Scientist: How does a nanobody grip a site where small hydrophobic patches sit among charged helical side chains, beside a polar loop? The target is a transcriptional regulator: MPSTELPQQLTARRIDRPVPLRERVYQAMQELIISRQLAPGQHLVESELAEMLGVSRQPIREALQLLNSEGWVDLRPGYGAFVHAPTEAEVDQLLVVRAALESESARLAALHAEPEGVAALRKICQQGETAVEADDIDAMVAANAELHRRVTELSGNQVLLDFVAQVDRRVRWYYTPIARHRGSQSWQEHARLIDAIENKDAELAARIMREHTERTRQSYLEQREDNPEPEVRPAQVRSRRRRSAPRV

The starting nanobody is: QVQLVETGGGLVQPGGSLRLSCAASGFTLNFGAVGWARQVPGKGLEWVSYIIGDIPFYYQDSVKGRFTISRDNAKSTVYLQMNSLKPEDTAVYYCATFNPGSSLSFDGFSWGQGTQVTVSS

Modelled complex:
Amino acid sequence: MPSTELPQQLTARRIDRPVPLRERVYQAMQELIISRQLAPGQHLVESELAEMLGVSRQPIREALQLLNSEGWVDLRPGYGAFVHAPTEAEVDQLLVVRAALESESARLAALHAEPEGVAALRKICQQGETAVEADDIDAMVAANAELHRRVTELSGNQVLLDFVAQVDRRVRWYYTPIARHRGSQSWQEHARLIDAIENKDAELAARIMREHTERTRQSYLEQREDNPEPEVRPAQVRSRRRRSAPRV
Amino acid sequence: QVQLVETGGGLVQPGGSLRLSCAASGFTLNFGAVGWARQVPGKGLEWVSYIIGDIPFYYQDSVKGRFTISRDNAKSTVYLQMNSLKPEDTAVYYCATFNPGSSLSFDGFSWGQGTQVTVSS
Repeated sequence: MPSTELPQQLTARRIDRPVPLRERVYQAMQELIISRQLAPGQHLVESELAEMLGVSRQPIREALQLLNSEGWVDLRPGYGAFVHAPTEAEVDQLLVVRAALESESARLAALHAEPEGVAALRKICQQGETAVEADDIDAMVAANAELHRRVTELSGNQVLLDFVAQVDRRVRWYYTPIARHRGSQSWQEHARLIDAIENKDAELAARIMREHTERTRQSYLEQREDNPEPEVRPAQVRSRRRRSAPRV
Repeated sequence: QVQLVETGGGLVQPGGSLRLSCAASGFTLNFGAVGWARQVPGKGLEWVSYIIGDIPFYYQDSVKGRFTISRDNAKSTVYLQMNSLKPEDTAVYYCATFNPGSSLSFDGFSWGQGTQVTVSS
């Protein structure tokens, strides 16, 4: 006798909402800033951005206002919009906050993580170790970011996850031109962190994470002193053509 | 010197599929803007699709629903999945990325050497 059960797609059906154009434009512009394709101090010309993104000027203006309110862009009355150029003091202050937030993420993860969550962390750690063995820097960076994000997810605190996500975007922004660090020693520290989380040792997990992120902060500061960020070139306004497929 | 390398082109019958890949030498494609353009015989270069971060931002009308742009950050690679290919899709396909700190004009992009896609019976 066949059993009639409601298909899983029908029981989980929800109407997905498309991302509004202004949100897509904002996210695209933020990513261009983080990746330094829009460089610190660069003049942001609304018509050029509108042409590049294939949108009108209004969603660009809306995105620039939001980016300014969040500190990605400086609006200078009479002169326009510019990509914010963070100072060394701003970077150091953020990395201190990062260490505090991620330490708390680890503490709470140790209190709340279930065995499935711990298994997920170990899988990511193995991926990072494999990437180190293969000298695959892109995979190492991706695995590191995913491990830290997953630890904060396991904390069970959505507010903390939201703050850590914001800090992480700025950390990527600061590190993009100088990203090189730490190798296999970092992954040994991650493995010890995961052991502390599995054992429900909240104070040890917090201490391991704090020391881990503090060592990363000190290495960033040392590398920046040895490799100063290049001087940002001012944007030039020359000719504005409609952007089309590049000509060969 | 930035070099972009396209792979995955070839000869395919109408209705077939190909997957193009774009990888970089000397930098990574993990973030920012990457796109695909094509040179159709007898026509100029035209944008096909581009992705900014993880957001597929543009598809030319003639390829919507058939082509999908995606990114694999672990491999620093951008893909163009081309399904339901038509003879009109025959072109040299180029990968392009916006150079960091450059102007937003045409000369602000780095281009690969291209990969030939031929759709023919």

Colleague: All structures and effects on binding here are a model's informed guesses, not measurements. Numbering runs sequentially along each chain, without an antibody scheme.

Scientist: The first step changes G to D at position 53 and I to N at position 55, in CDR2. Is this variant predicted to bind better?

Colleague: No, predicted worse. Binder G53 grazes target E31, and I55 rests against target Q27. The variant has no reliable pose, but an acid beside E31 or lost hydrophobic contact could be responsible.

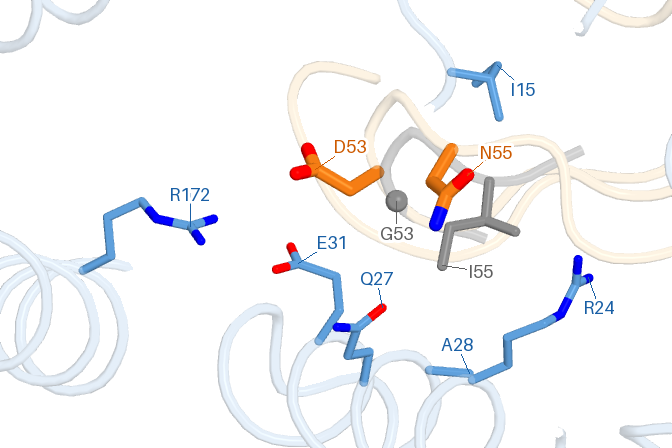
Changes to D53 and N55 near target Q27 and E31, with old side chains gray, new ones orange and target residues blue. Throughout, dashed lines are the polar contacts of just the one model drawn; the discussion ignores those that don't recur across predictions.

Scientist: After L to S at position 29, in CDR1, and Y to F at position 58, in CDR2, does it bind more or less avidly?

Colleague: More avidly, the prediction suggests. Neither old residue makes steady contact, whereas S29 brushes target D138 and F58 brushes target R24. The pose shifts: binder L104 gains a backbone hydrogen bond to target E48, while binder T28 and F31 leave target D138 and R172. Neither change can claim sole credit, and both enter the working design.

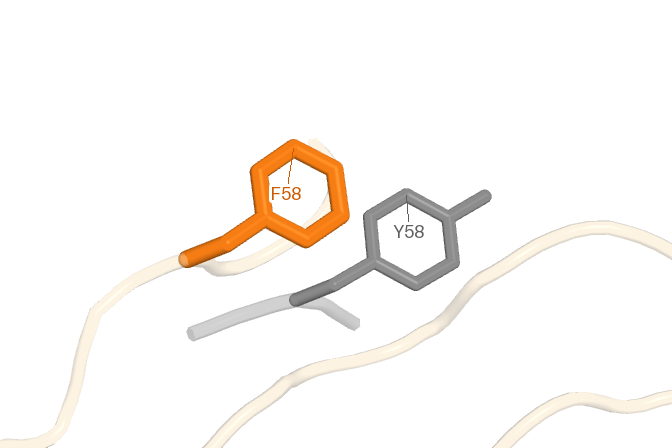
Y to F at position 58, with no target residue close enough to draw.

Scientist: Can I order S to F at position 29 with I to M at position 52 without worrying about losing binding?

Colleague: No, predicted binding drops sharply, with no dependable pose. Binder I52, in CDR2, sits against target A28 and L32, where longer, flexible methionine may fit poorly. The bulky ring at 29 could also contribute.

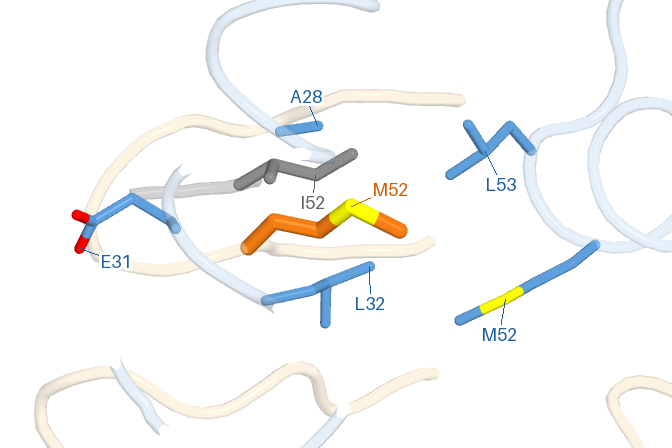
I to M at binder position 52, near target A28, E31 and L32.

Scientist: Does T to V at position 97 with G to S at position 101, both in CDR3, outperform the working design?

Colleague: No, it is predicted to underperform badly. Both original residues hydrogen-bond to target Q37, G101 backbone to backbone, and the variant cannot be placed confidently. Valine lacks threonine's hydroxyl, and serine may disfavor a backbone shape that glycine allows.

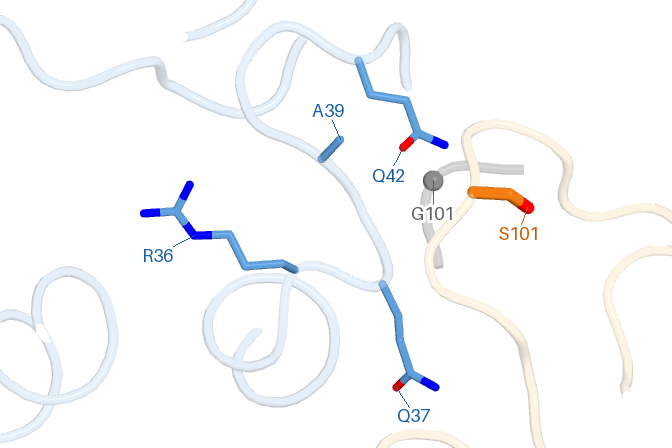
G to S at position 101, near target R36, Q37 and Q42.

Scientist: Which way does binding move with F to Q at position 57 and L to G at position 104?

Colleague: Steeply downward in the prediction, leaving no trustworthy pose. In CDR2, F57 covers target R24, V25, A28 and L53; in CDR3, L104 lies against target L38, E48, L49 and M52. Stripping two hydrophobic contacts together may be too much, though their shares are unknown.

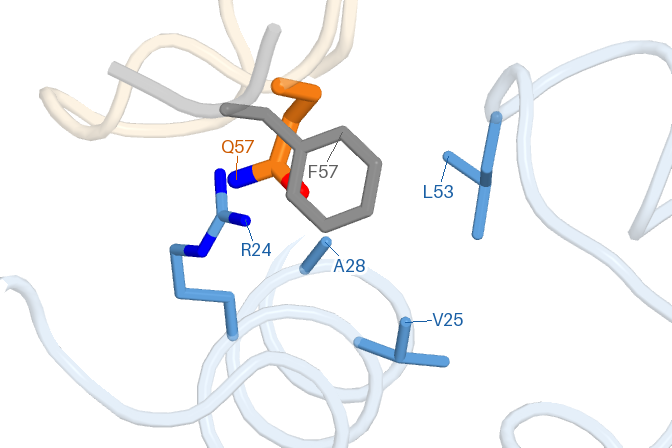
F to Q at position 57, near target R24, V25, A28 and L53.

Scientist: Is I to V at position 55 with S to M at position 102 predicted to bind better?

Colleague: No, predicted comparable, so neither is kept. The shorter valine loses target Q27, while binder Y50 gains packing against target M52 as the pose shifts. Position 102, in CDR3, still bonds to target Q42 through its backbone, which may explain its tolerance.

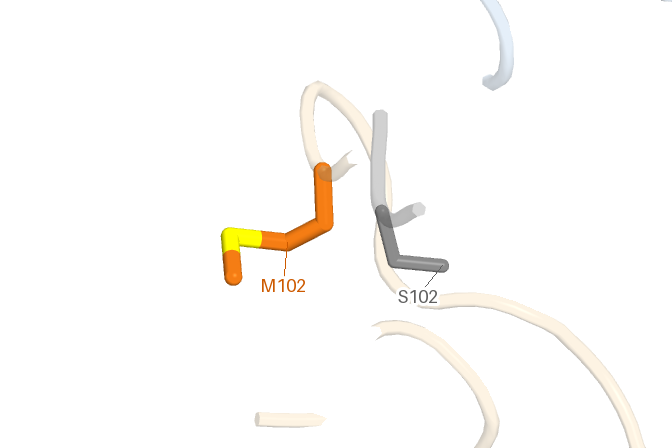
S to M at position 102, with no target residue close enough to draw.

Scientist: After S to N at position 105, in CDR3, is binding more or less avid?

Colleague: Apparently neither; predicted binding looks unchanged, and serine stays. Target E48 loses its light contact with binder S105 and its bond to binder L104. A new backbone bond from binder G32 to target Q37 may compensate.

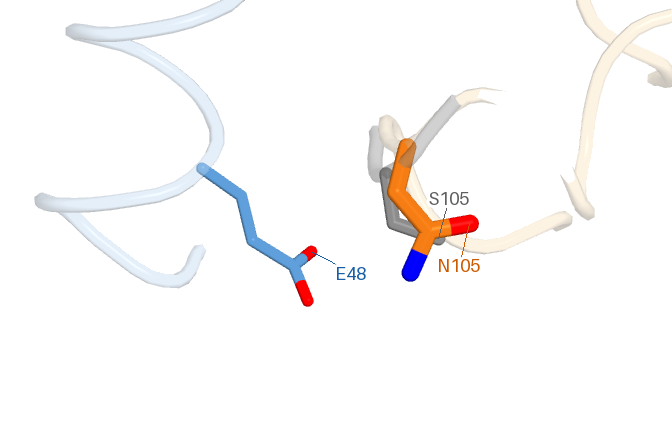
S to N at position 105, near target E48.

Scientist: Can I safely order I to V at position 55 with P to D at position 100?

Colleague: No, binding is expected to fall greatly, and no credible pose emerges. P100, in CDR3, only skims target R36 and Q37, but its ring may hold the loop in shape. Since V55 is tolerated in another pairing, suspicion falls on the aspartate, without proof.

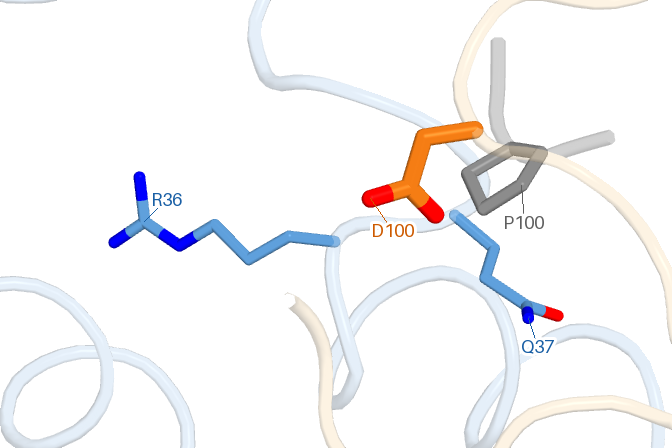
P to D at position 100, near target R36 and Q37.

Scientist: Is it correct that N to S at position 30 with F to L at position 98 outperforms the working design?

Colleague: Correct, as modelled, and both carry forward. In CDR1, position 30 trades a hydrogen bond to target T176 for a backbone bond to target D138. In CDR3, L98 keeps its packing and backbone bond with target Q37 but gives up target L32, L38 and M52. The pose shifts and binder L104 also loses contacts, so the contacts don't readily explain the gain.

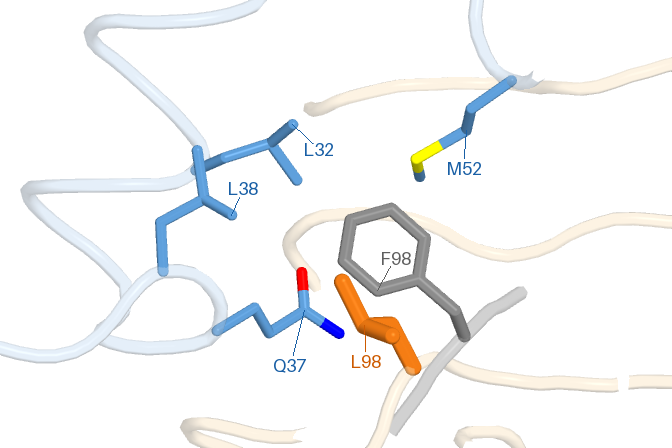
F to L at position 98, near target L32, Q37, L38 and M52.

Scientist: What direction does binding take with S to P at position 29 and F to Y at position 57?

Colleague: No predicted change, so the working design stands. Proline loses faint contacts with target D138 and T176. Tyrosine, in a shifted pose, keeps target R24 and A28 but not V25 and L53, suggesting that this ring's full coverage is dispensable.

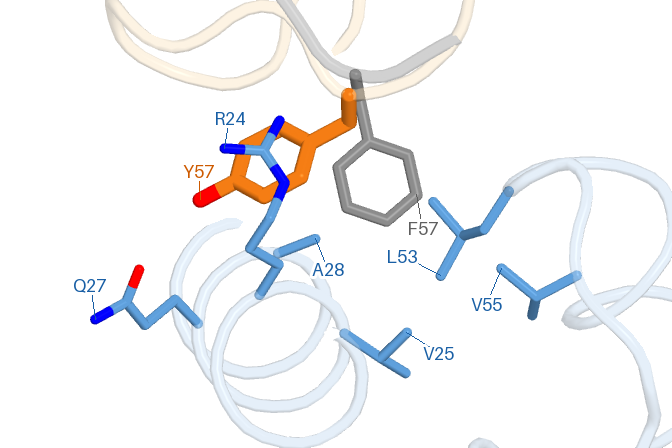
F to Y at position 57, near target R24, V25, A28 and L53.

Scientist: Is S to L at position 29 with V to T at position 34, both in CDR1, predicted to bind better?

Colleague: No, predicted worse. Leucine loses serine's faint contacts, but so does proline in a variant that holds steady. Neither residue at 34 steadily touches the target, so contacts leave this unexplained.

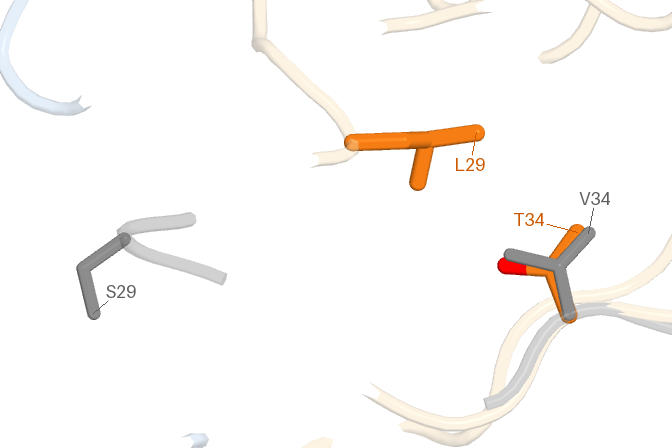
Changes to L29 and T34, with the old binder laid onto the new pose and no target residue close enough to draw.

Scientist: After F to P at position 57, does it bind more or less avidly?

Colleague: Far more avidly, by prediction, and proline joins the working design. The aromatic packing gives way to a backbone hydrogen bond with target R24. The pose shifts, bringing binder I55 against target A28 and E31, and framework W47 against target M52. Binder A33 and T97 lose their bonds to target Q37, and binder L104 leaves target M52. Consecutive prolines at 56 and 57 may stiffen CDR2 in a shape that seats better.

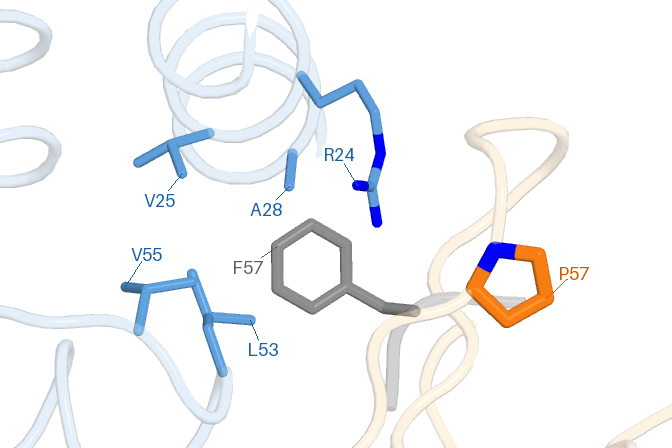
F to P at position 57, near target R24, V25, A28 and L53.

Scientist: Can I order I to Q at position 52 with I to R at position 55 without risking binding?

Colleague: No, a large loss is predicted, with no convincing pose. Together these isoleucines cover target Q27, A28, E31 and L32. That helix face seems to prefer hydrocarbon, even though E31 could in principle pair with arginine.

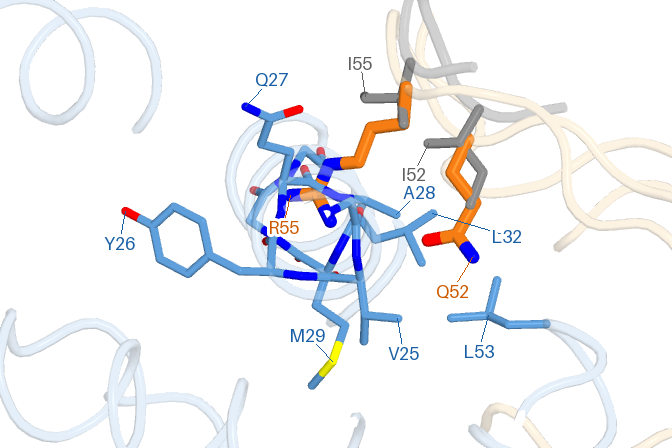
Changes to Q52 and R55, with the variant laid onto the earlier pose near target Q27, A28, E31 and L32.

Scientist: Does G to V at position 32, in CDR1, with F to Q at position 106, in CDR3, outperform the working design?

Colleague: No, computed performance is on par, and neither is kept. Valine gains packing against target S35 and Q37, while glutamine loses target R243 and, with a pose shift, framework Y94 leaves target P246. Gains and losses may cancel.

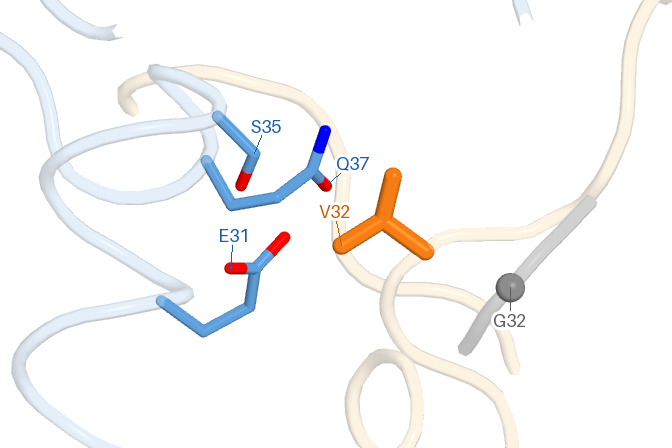
G to V at position 32, near target E31, S35 and Q37.

Scientist: Which design is best overall?

Colleague: The one carrying S29, S30, P57, F58 and L98, predicted to bind far better than the start, with moderate confidence in its interface: QVQLVETGGGLVQPGGSLRLSCAASGFTSSFGAVGWARQVPGKGLEWVSYIIGDIPPFYQDSVKGRFTISRDNAKSTVYLQMNSLKPEDTAVYYCATLNPGSSLSFDGFSWGQGTQVTVSS

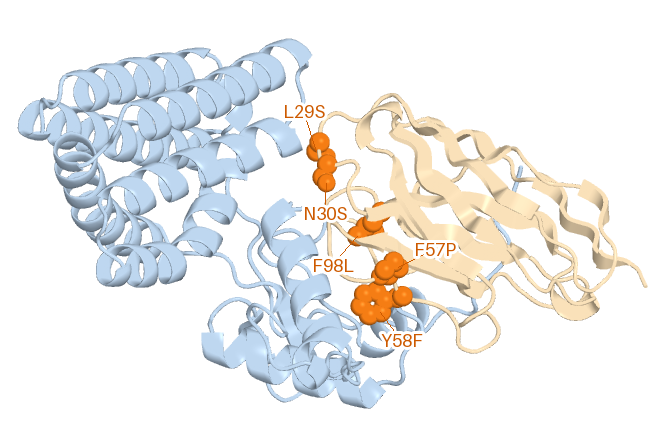
The final complex, with target pale blue, binder pale orange and side chains differing from the start as orange spheres.

Scientist: What does this target want from a binder?

Colleague: The predictions favor a hydrophobic CDR2: I52 and I55 against the helix around target A28, prolines at 56 and 57 with backbone bonds to target R24, and F58 over target R24, V25, A28 and L53. In CDR3, they favor backbone bonds from L98 and G101 to target Q37 and from position 102 to target Q42, with L104 against target L38, E48 and L49. They argue against polar replacements for the two isoleucines, and against disturbing binder P100, G101 or L104, though those warnings all come from paired changes.